# Side-chain substitutions in a nanobody designed against a phage coil-containing protein

The target is a coil-containing protein from unclassified Caudoviricetes, possibly a single domain of it: MEITTNYTKAQLKLLINNPVVAQVAQMILCKLVDEANKGSKKPCASFWRQGENWITEEKLMESLELLLNVELIDSFSAGTLTVIVNVNLGE

The starting binder is a 116-residue nanobody: EVKLVESGGGLVQPGGSLRLSCAASGSVSEIRQAGWYRQTPGKQRDLVADIGRRGNTFYGDSVKGRFTISRDNTKNTVYLQMNSLKPEDTAVYYCYGIFKDGGWYWGQGTQVTVSS

Folding the sequences together gives this model.
Amino acid sequence: MEITTNYTKAQLKLLINNPVVAQVAQMILCKLVDEANKGSKKPCASFWRQGENWITEEKLMESLELLLNVELIDSFSAGTLTVIVNVNLGE
Amino acid sequence: EVKLVESGGGLVQPGGSLRLSCAASGSVSEIRQAGWYRQTPGKQRDLVADIGRRGNTFYGDSVKGRFTISRDNTKNTVYLQMNSLKPEDTAVYYCYGIFKDGGWYWGQGTQVTVSS
């Protein structure tokens, strides 16, 4: 899998000024890479709906909304147990 | 300031079809993501389907292959085509939208009833 990124000024401003949002973006990337290394052709990032041990549900959802608004992610689908984050990797 | 209005619900026999619409009005910015949840009395809302900023879709396991979500950005409207309906699909269907301004907005819900 090959990832090519060019950050916009809005994306950079968000990440530089919001360490928690930047941490969520980093975790999304790590999860996508892990799924791709397992052979997934369409990797996605999954989080527990209630949050993780390092982030509350509220902060996770807020971060995903911000990442969606600056177009760093394409969607997040919040189910009862999990949240699935979709990123189209430039295919 | 954004208002979401669902339509297209009703009573249908098992195996039938319905098409739900969710129209956004008011101070509508670009739709980032929109979709549908459904709820039966006494239960949490279940995610049915949503569609993201690049047209990517997600479907709940119980509706995959039977439901199709789509959107028309020129009309600020999201559609849910529901085919091969089952009694288990009976619920109030709520549309939601996330817009460029970052807010979540919800419709008031439309009843879908699948029964003989």

The site comprises helical residues Glu65, Leu68 and Asn69, a strand running from Asp74 to Ala78, further strand residues Ile84 and Asn86, and nearby loop residues including Glu71 and Asn88. The binder's CDR1 and CDR3 meet the helix, while CDR2 and part of the framework lie against the strands. Numbering is sequential along each chain and follows no antibody scheme.

All structures and binding effects described here, however plausible, are computed and have not been measured. Each candidate is built on, and compared with, the best design so far, called the incumbent.

## Phe58Tyr

The Phe58Tyr variant is predicted to keep its affinity. Either ring at this CDR2 position packs against the target's Ser77 and Ile84, and the added hydroxyl finds no hydrogen-bond partner on the target. The starting design remains the incumbent.

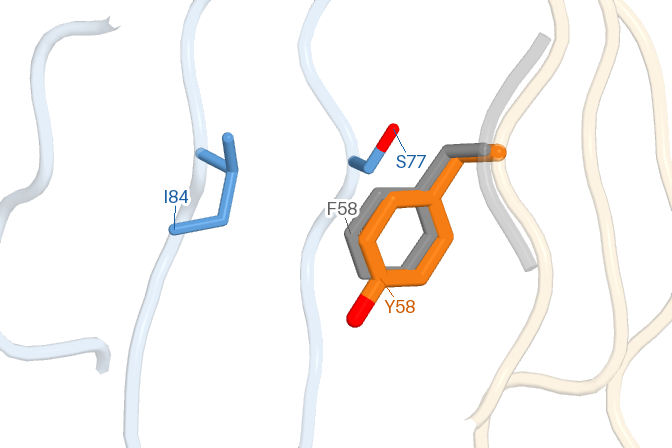
Phe58Tyr beside Ser77 and Ile84, with the old side chain gray, the new one orange and target residues blue. Here and below, any dashes link polar atoms that lie close in one sampled model; the discussion ignores those that don't recur across predictions.

## Ile98Gln

The modelled interface for Ile98Gln is much worse than the incumbent's. Ile98, in CDR3, rests on the target's Leu68 and Phe76, whereas the variant cannot be placed with confidence. A polar amide probably suits this hydrophobic patch poorly, and isoleucine stays.

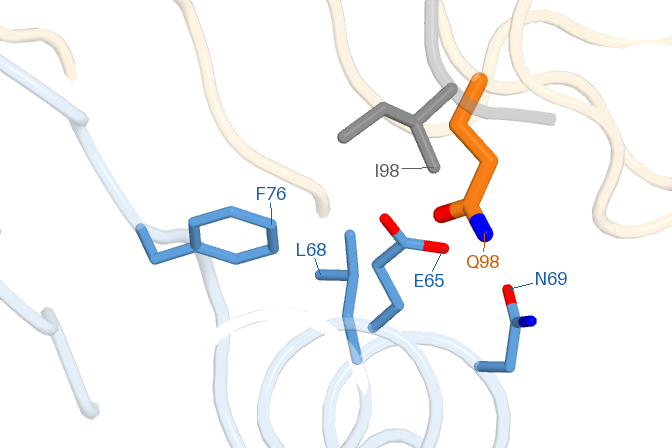
Ile98Gln overlaid on the earlier pose, with target Glu65, Leu68, Asn69 and Phe76.

## Ile98Met

Ile98Met amounts to a large predicted setback. Methionine is nonpolar, yet it too yields no reliable pose. The patch at target Leu68 and Phe76 may therefore need isoleucine's compact, branched shape as well as its hydrophobicity.

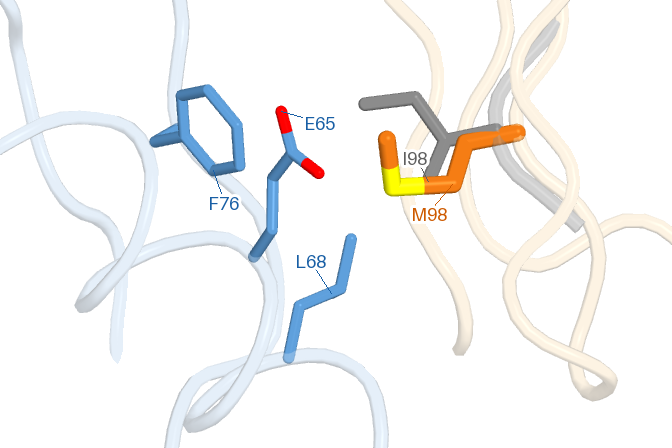
Ile98Met overlaid on the earlier pose, with target Glu65, Leu68 and Phe76.

## Asp50Leu + Gly52Ala + Arg53Asp

This variant is expected to leave the binder far less able to bind. In the incumbent's CDR2, Asp50 hydrogen-bonds to target Ser77, Gly52 skims the strand, and Arg53 forms salt bridges with target Glu71 and Asp74. The candidate has no dependable pose. Placing an acid beside two acids is a plausible cause, though the substitutions cannot be separated.

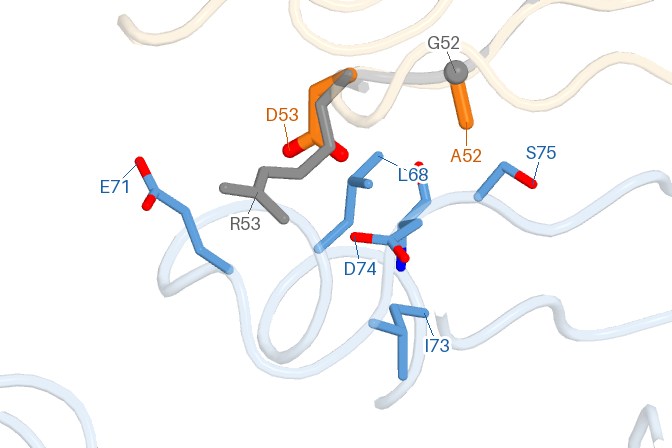
Arg53Asp and Gly52Ala overlaid on the earlier pose, near target Glu71, Asp74 and Ser75.

## Arg32Leu + Gln33Asn + Phe99Leu

This variant loses much of its predicted affinity, and its placement is uncertain. In CDR1, Arg32 pairs with target Glu71 and Gln33 hydrogen-bonds to the backbone of target Phe76; Phe99 in CDR3 only grazes the helix. Leucine cannot form the salt bridge and asparagine may fall short of the strand, but neither effect is isolated.

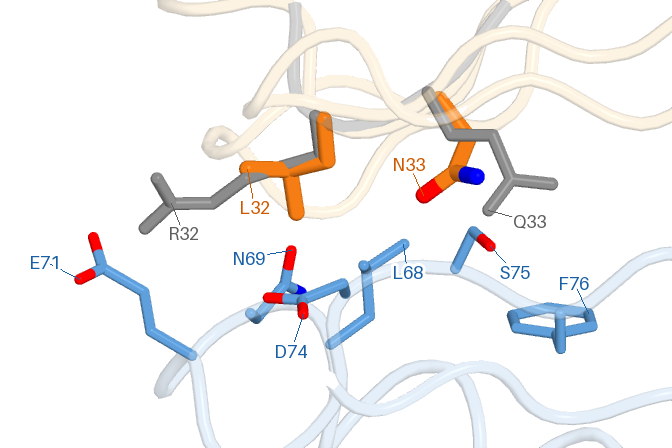
Arg32Leu and Gln33Asn overlaid on the earlier pose, near target Leu68, Asn69, Glu71 and Phe76.

## Ile31Pro + Lys100Asn + Gly102Tyr

The computed interface here is far poorer than the incumbent's, with no settled pose. Ile31 has no lasting target contact, and Lys100 and Gly102 merely brush the helix, so lost contacts explain little. Adding a proline or a bulky ring might distort the binder's loops.

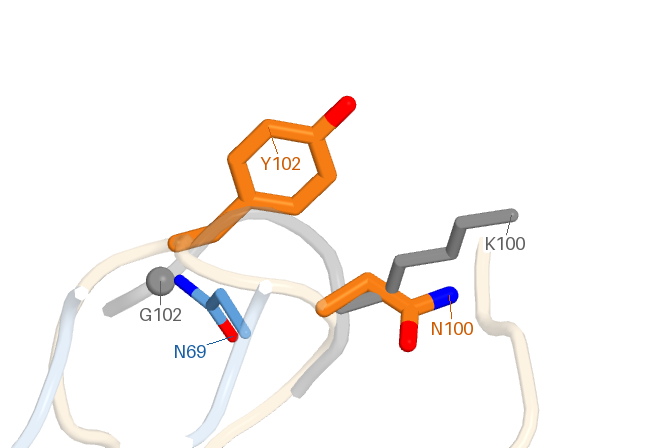
Gly102Tyr and Lys100Asn overlaid on the earlier pose, with target Asn69.

## Gly52Phe + Tyr96Phe + Phe99Tyr

Together these substitutions are a severe predicted setback, leaving the binding mode unresolved. All three original residues make only marginal contact. Gly52 lies beside target Asp74 and Ser75, where a phenyl ring may not fit, although the aromatic exchanges in CDR3 could also contribute.

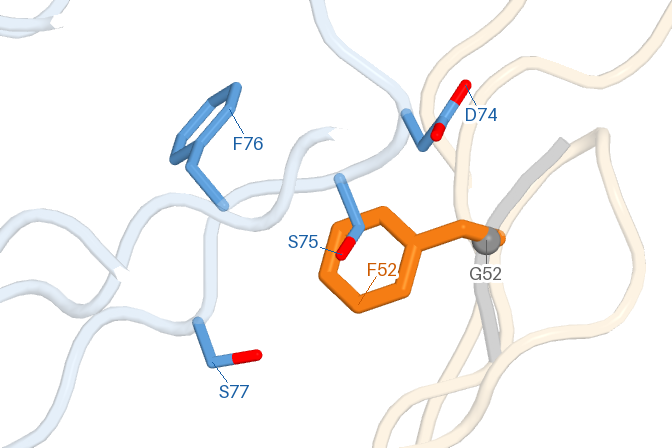
Gly52Phe overlaid on the earlier pose, with target Asp74 through Ser77.

## Ile98Val + Phe99Met + Asp101Thr

This CDR3 variant is expected to be much less able to bind, and no convincing complex emerges. Phe99 and Asp101 scarcely reach target Asn69. Valine keeps the branching of Ile98 but is a carbon smaller, so it may underfill the patch at target Leu68 and Phe76; its share of the loss is unknown.

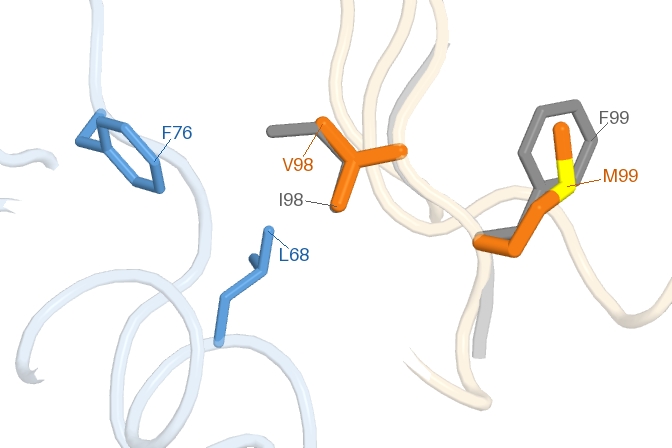
Ile98Val and Phe99Met overlaid on the earlier pose, with target Leu68 and Phe76.

## Gly102Gln

The Gly102Gln variant gains predicted affinity. Glycine lies at the fringe of target Glu65 and Asn69, and glutamine makes no persistent contact. The gains appear elsewhere: the binder's Arg32 packs against Asn69, its Gln33 against Leu68, and its Asp101 forms a backbone hydrogen bond to Asn69. Glutamine may favor a CDR3 conformation that sits better on the helix. This candidate becomes the incumbent.

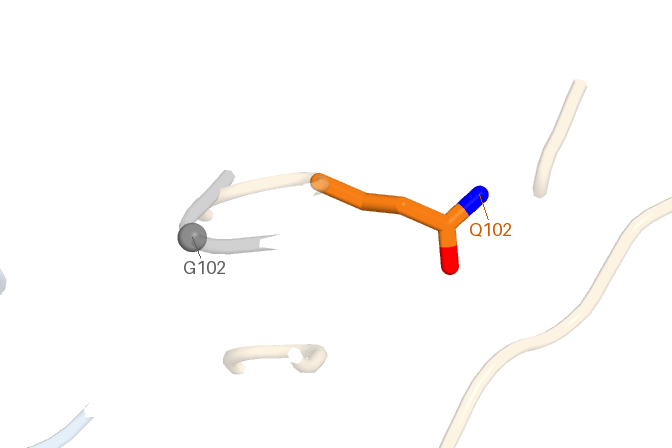
Gly102Gln with the old binder overlaid on the new pose, and no target residue near enough to draw.

## Arg32Lys + Asn56His + Gly103Asn

The modelled interface for this candidate is worse than the incumbent's. Lys32 keeps the salt bridge to target Glu71 but no longer packs against it, His56 trades a hydrogen bond to target Ser75 for one to Asn86, and Asn103 makes no stable contact. Although Gln102 now meets the helix, Arg53 loses its packing and backbone hydrogen bond with target Asp74, and Gln33 leaves Leu68. These small losses may add up.

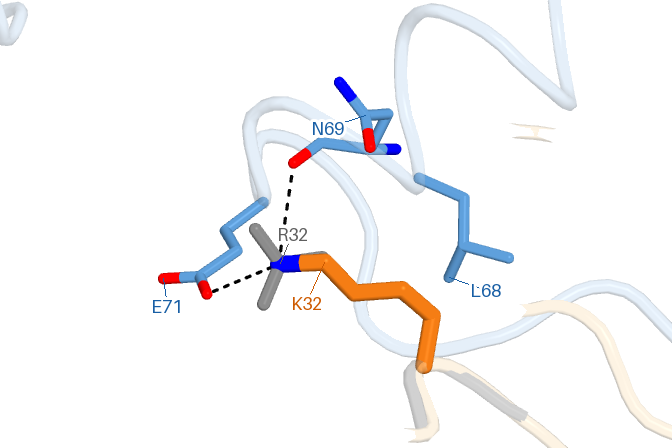
Arg32Lys beside target Leu68, Asn69 and Glu71.

## Arg53Lys

Arg53Lys is a neutral change in the prediction. Lysine retains the salt bridge to target Glu71 while giving up arginine's contacts with Leu68 and Asp74. Positive charge near Glu71 therefore seems to matter more than the extra packing. The incumbent keeps its arginine.

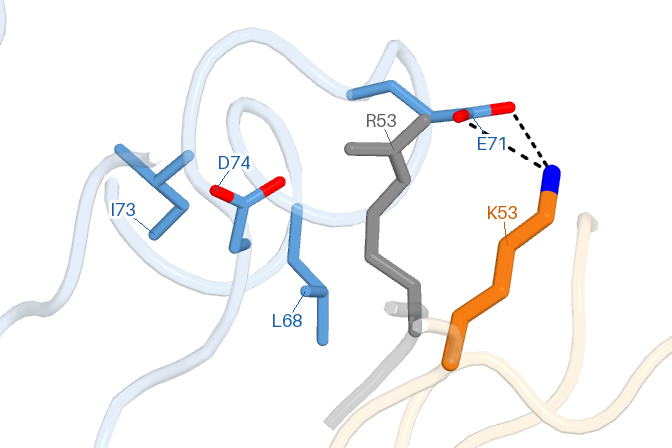
Arg53Lys beside target Leu68, Glu71, Ile73 and Asp74.

## Arg54Gln

Arg54Gln is expected to leave the binder about as able to bind. In CDR2, Arg54 forms a salt bridge with target Asp74 and packs against it and Asn88; glutamine keeps only the packing on Asp74. The charge appears dispensable, but the incumbent is unchanged.

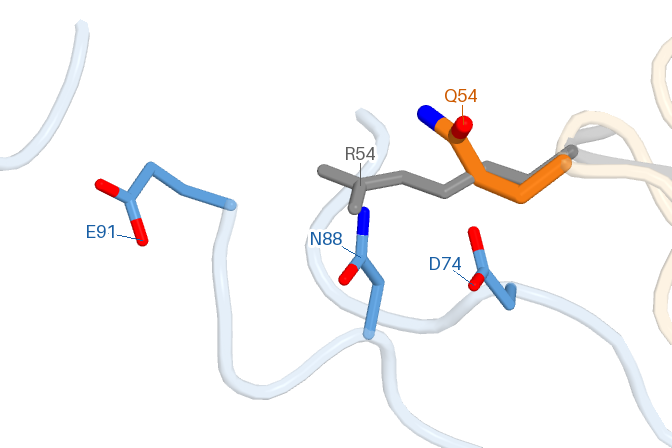
Arg54Gln beside target Asp74, Asn88 and Glu91.

## Arg54Pro

The Arg54Pro variant suffers a large predicted loss of affinity and has no trustworthy pose. Since glutamine is tolerated, losing the salt bridge to target Asp74 is an unlikely explanation. Proline more probably strains the CDR2 backbone.

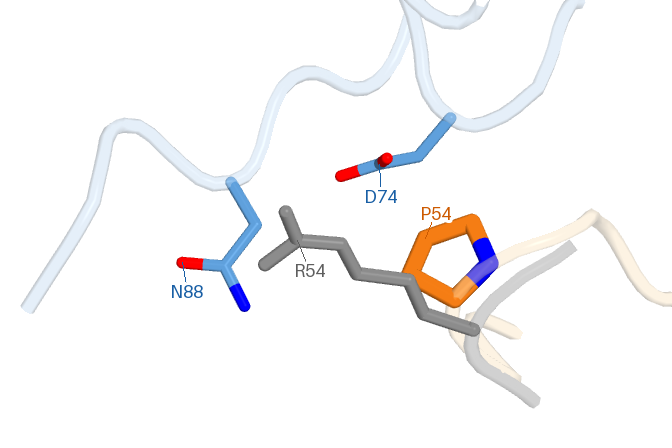
Arg54Pro overlaid on the earlier pose, with target Asp74 and Asn88.

## Asn56Ser + Asp101Ala + Gly103Thr

The computed interface for this combination falls below the incumbent's. Ser56 loses the hydrogen bond to target Ser75, Ala101 loses the hydrogen bonding to target Asn69, and Thr103 adds no steady contact. Packing on target Leu68 and Asp74 also thins. The missing polar contacts are a reasonable, though unproven, cause.

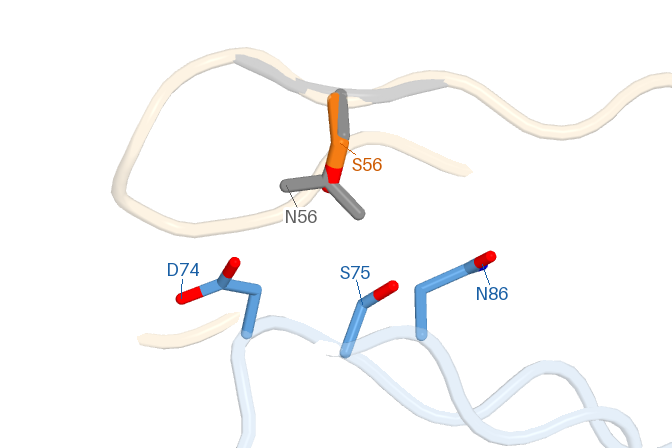
Asn56Ser beside target Asp74, Ser75 and Asn86.

## Glu30Ile + Arg32Leu + Trp104Lys

This combination is a predicted improvement. Ile30 makes no lasting contact but removes a negative charge close to target Glu71. Leu32 still packs against target Leu68 and Asn69, without arginine's salt bridge or hydrogen bond. Lys104 gives up tryptophan's packing on target Glu65 and Phe76 and only skirts Glu65. Elsewhere, Lys100 gains a hydrogen bond to the backbone of target Asn69, while Arg53 loses some contact with Glu71 and Asp74.

Relief of charge repulsion may outweigh these losses, but no substitution can be credited alone. Arg32Leu also belonged to an unfavorable candidate, so context evidently matters. All three substitutions pass into the new incumbent.

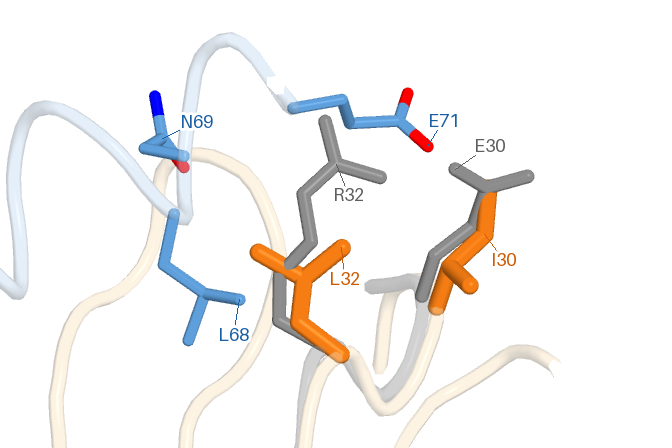
Arg32Leu and Glu30Ile near target Leu68, Asn69 and Glu71.

## Arg54Pro on the updated incumbent

Here Arg54Pro is expected to leave the binder less able to bind. Proline packs against target Asp74 but forfeits the salt bridge and the contact with Asn88. The penalty is milder than before, yet again consistent with backbone strain, and arginine stays.

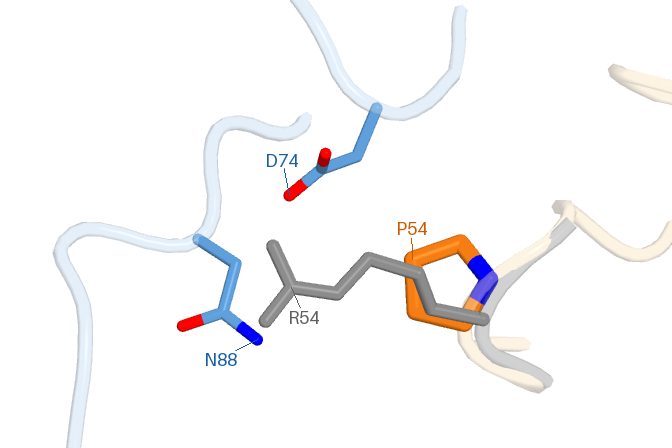
Arg54Pro beside target Asp74 and Asn88.

## Leu32Val + Phe58Asp + Lys100Ser

This variant is predicted to lose affinity sharply and cannot be positioned reliably. It shortens Leu32 at the target helix, replaces the ring on target Ser77 and Ile84 with a charge, and removes the lysine that bonds to the Asn69 backbone. Any of these could be responsible.

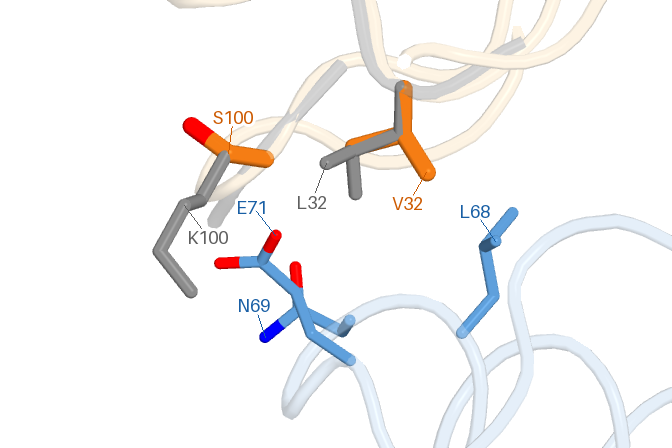
Leu32Val and Lys100Ser overlaid on the earlier pose, with target Leu68, Asn69 and Glu71.

## The final design

The best design carries Glu30Ile + Arg32Leu + Gly102Gln + Trp104Lys. It is predicted to bind far better than the starting nanobody, although confidence in its modelled interface is only moderate.

Its sequence is: EVKLVESGGGLVQPGGSLRLSCAASGSVSIILQAGWYRQTPGKQRDLVADIGRRGNTFYGDSVKGRFTISRDNTKNTVYLQMNSLKPEDTAVYYCYGIFKDQGKYWGQGTQVTVSS

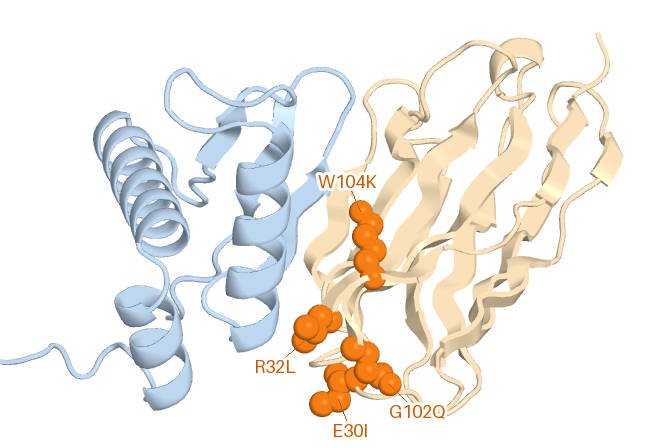
The final complex, with the target pale blue, the binder pale orange and the substituted side chains as orange spheres.

## What the target asks of a binder

At the helix, the predictions favor isoleucine at binder position 98 against target Leu68 and Phe76, with Lys100 and Asp101 hydrogen-bonding to Asn69. Glutamine at 102 seems to help indirectly. Leucine at 32 covers target Leu68 and Asn69, but is favored only in company with Ile30 and Lys104.

Along the strands, the models favor phenylalanine or tyrosine at binder position 58 over target Ser77 and Ile84. They also retain hydrogen bonds from the binder's Gln33, Asp50 and Asn56, and framework contacts through Tyr37, Asp46 and Leu47, none of which is tested singly. Position 53 accepts arginine or lysine opposite target Glu71, and position 54 accepts arginine or glutamine.

The clearest predicted liabilities are glutamine or methionine at binder position 98 and proline at 54. Candidates with several substitutions suggest, less firmly, avoiding bulk at 52, an acid at 58, and negative charge facing the target's Glu71 and Asp74.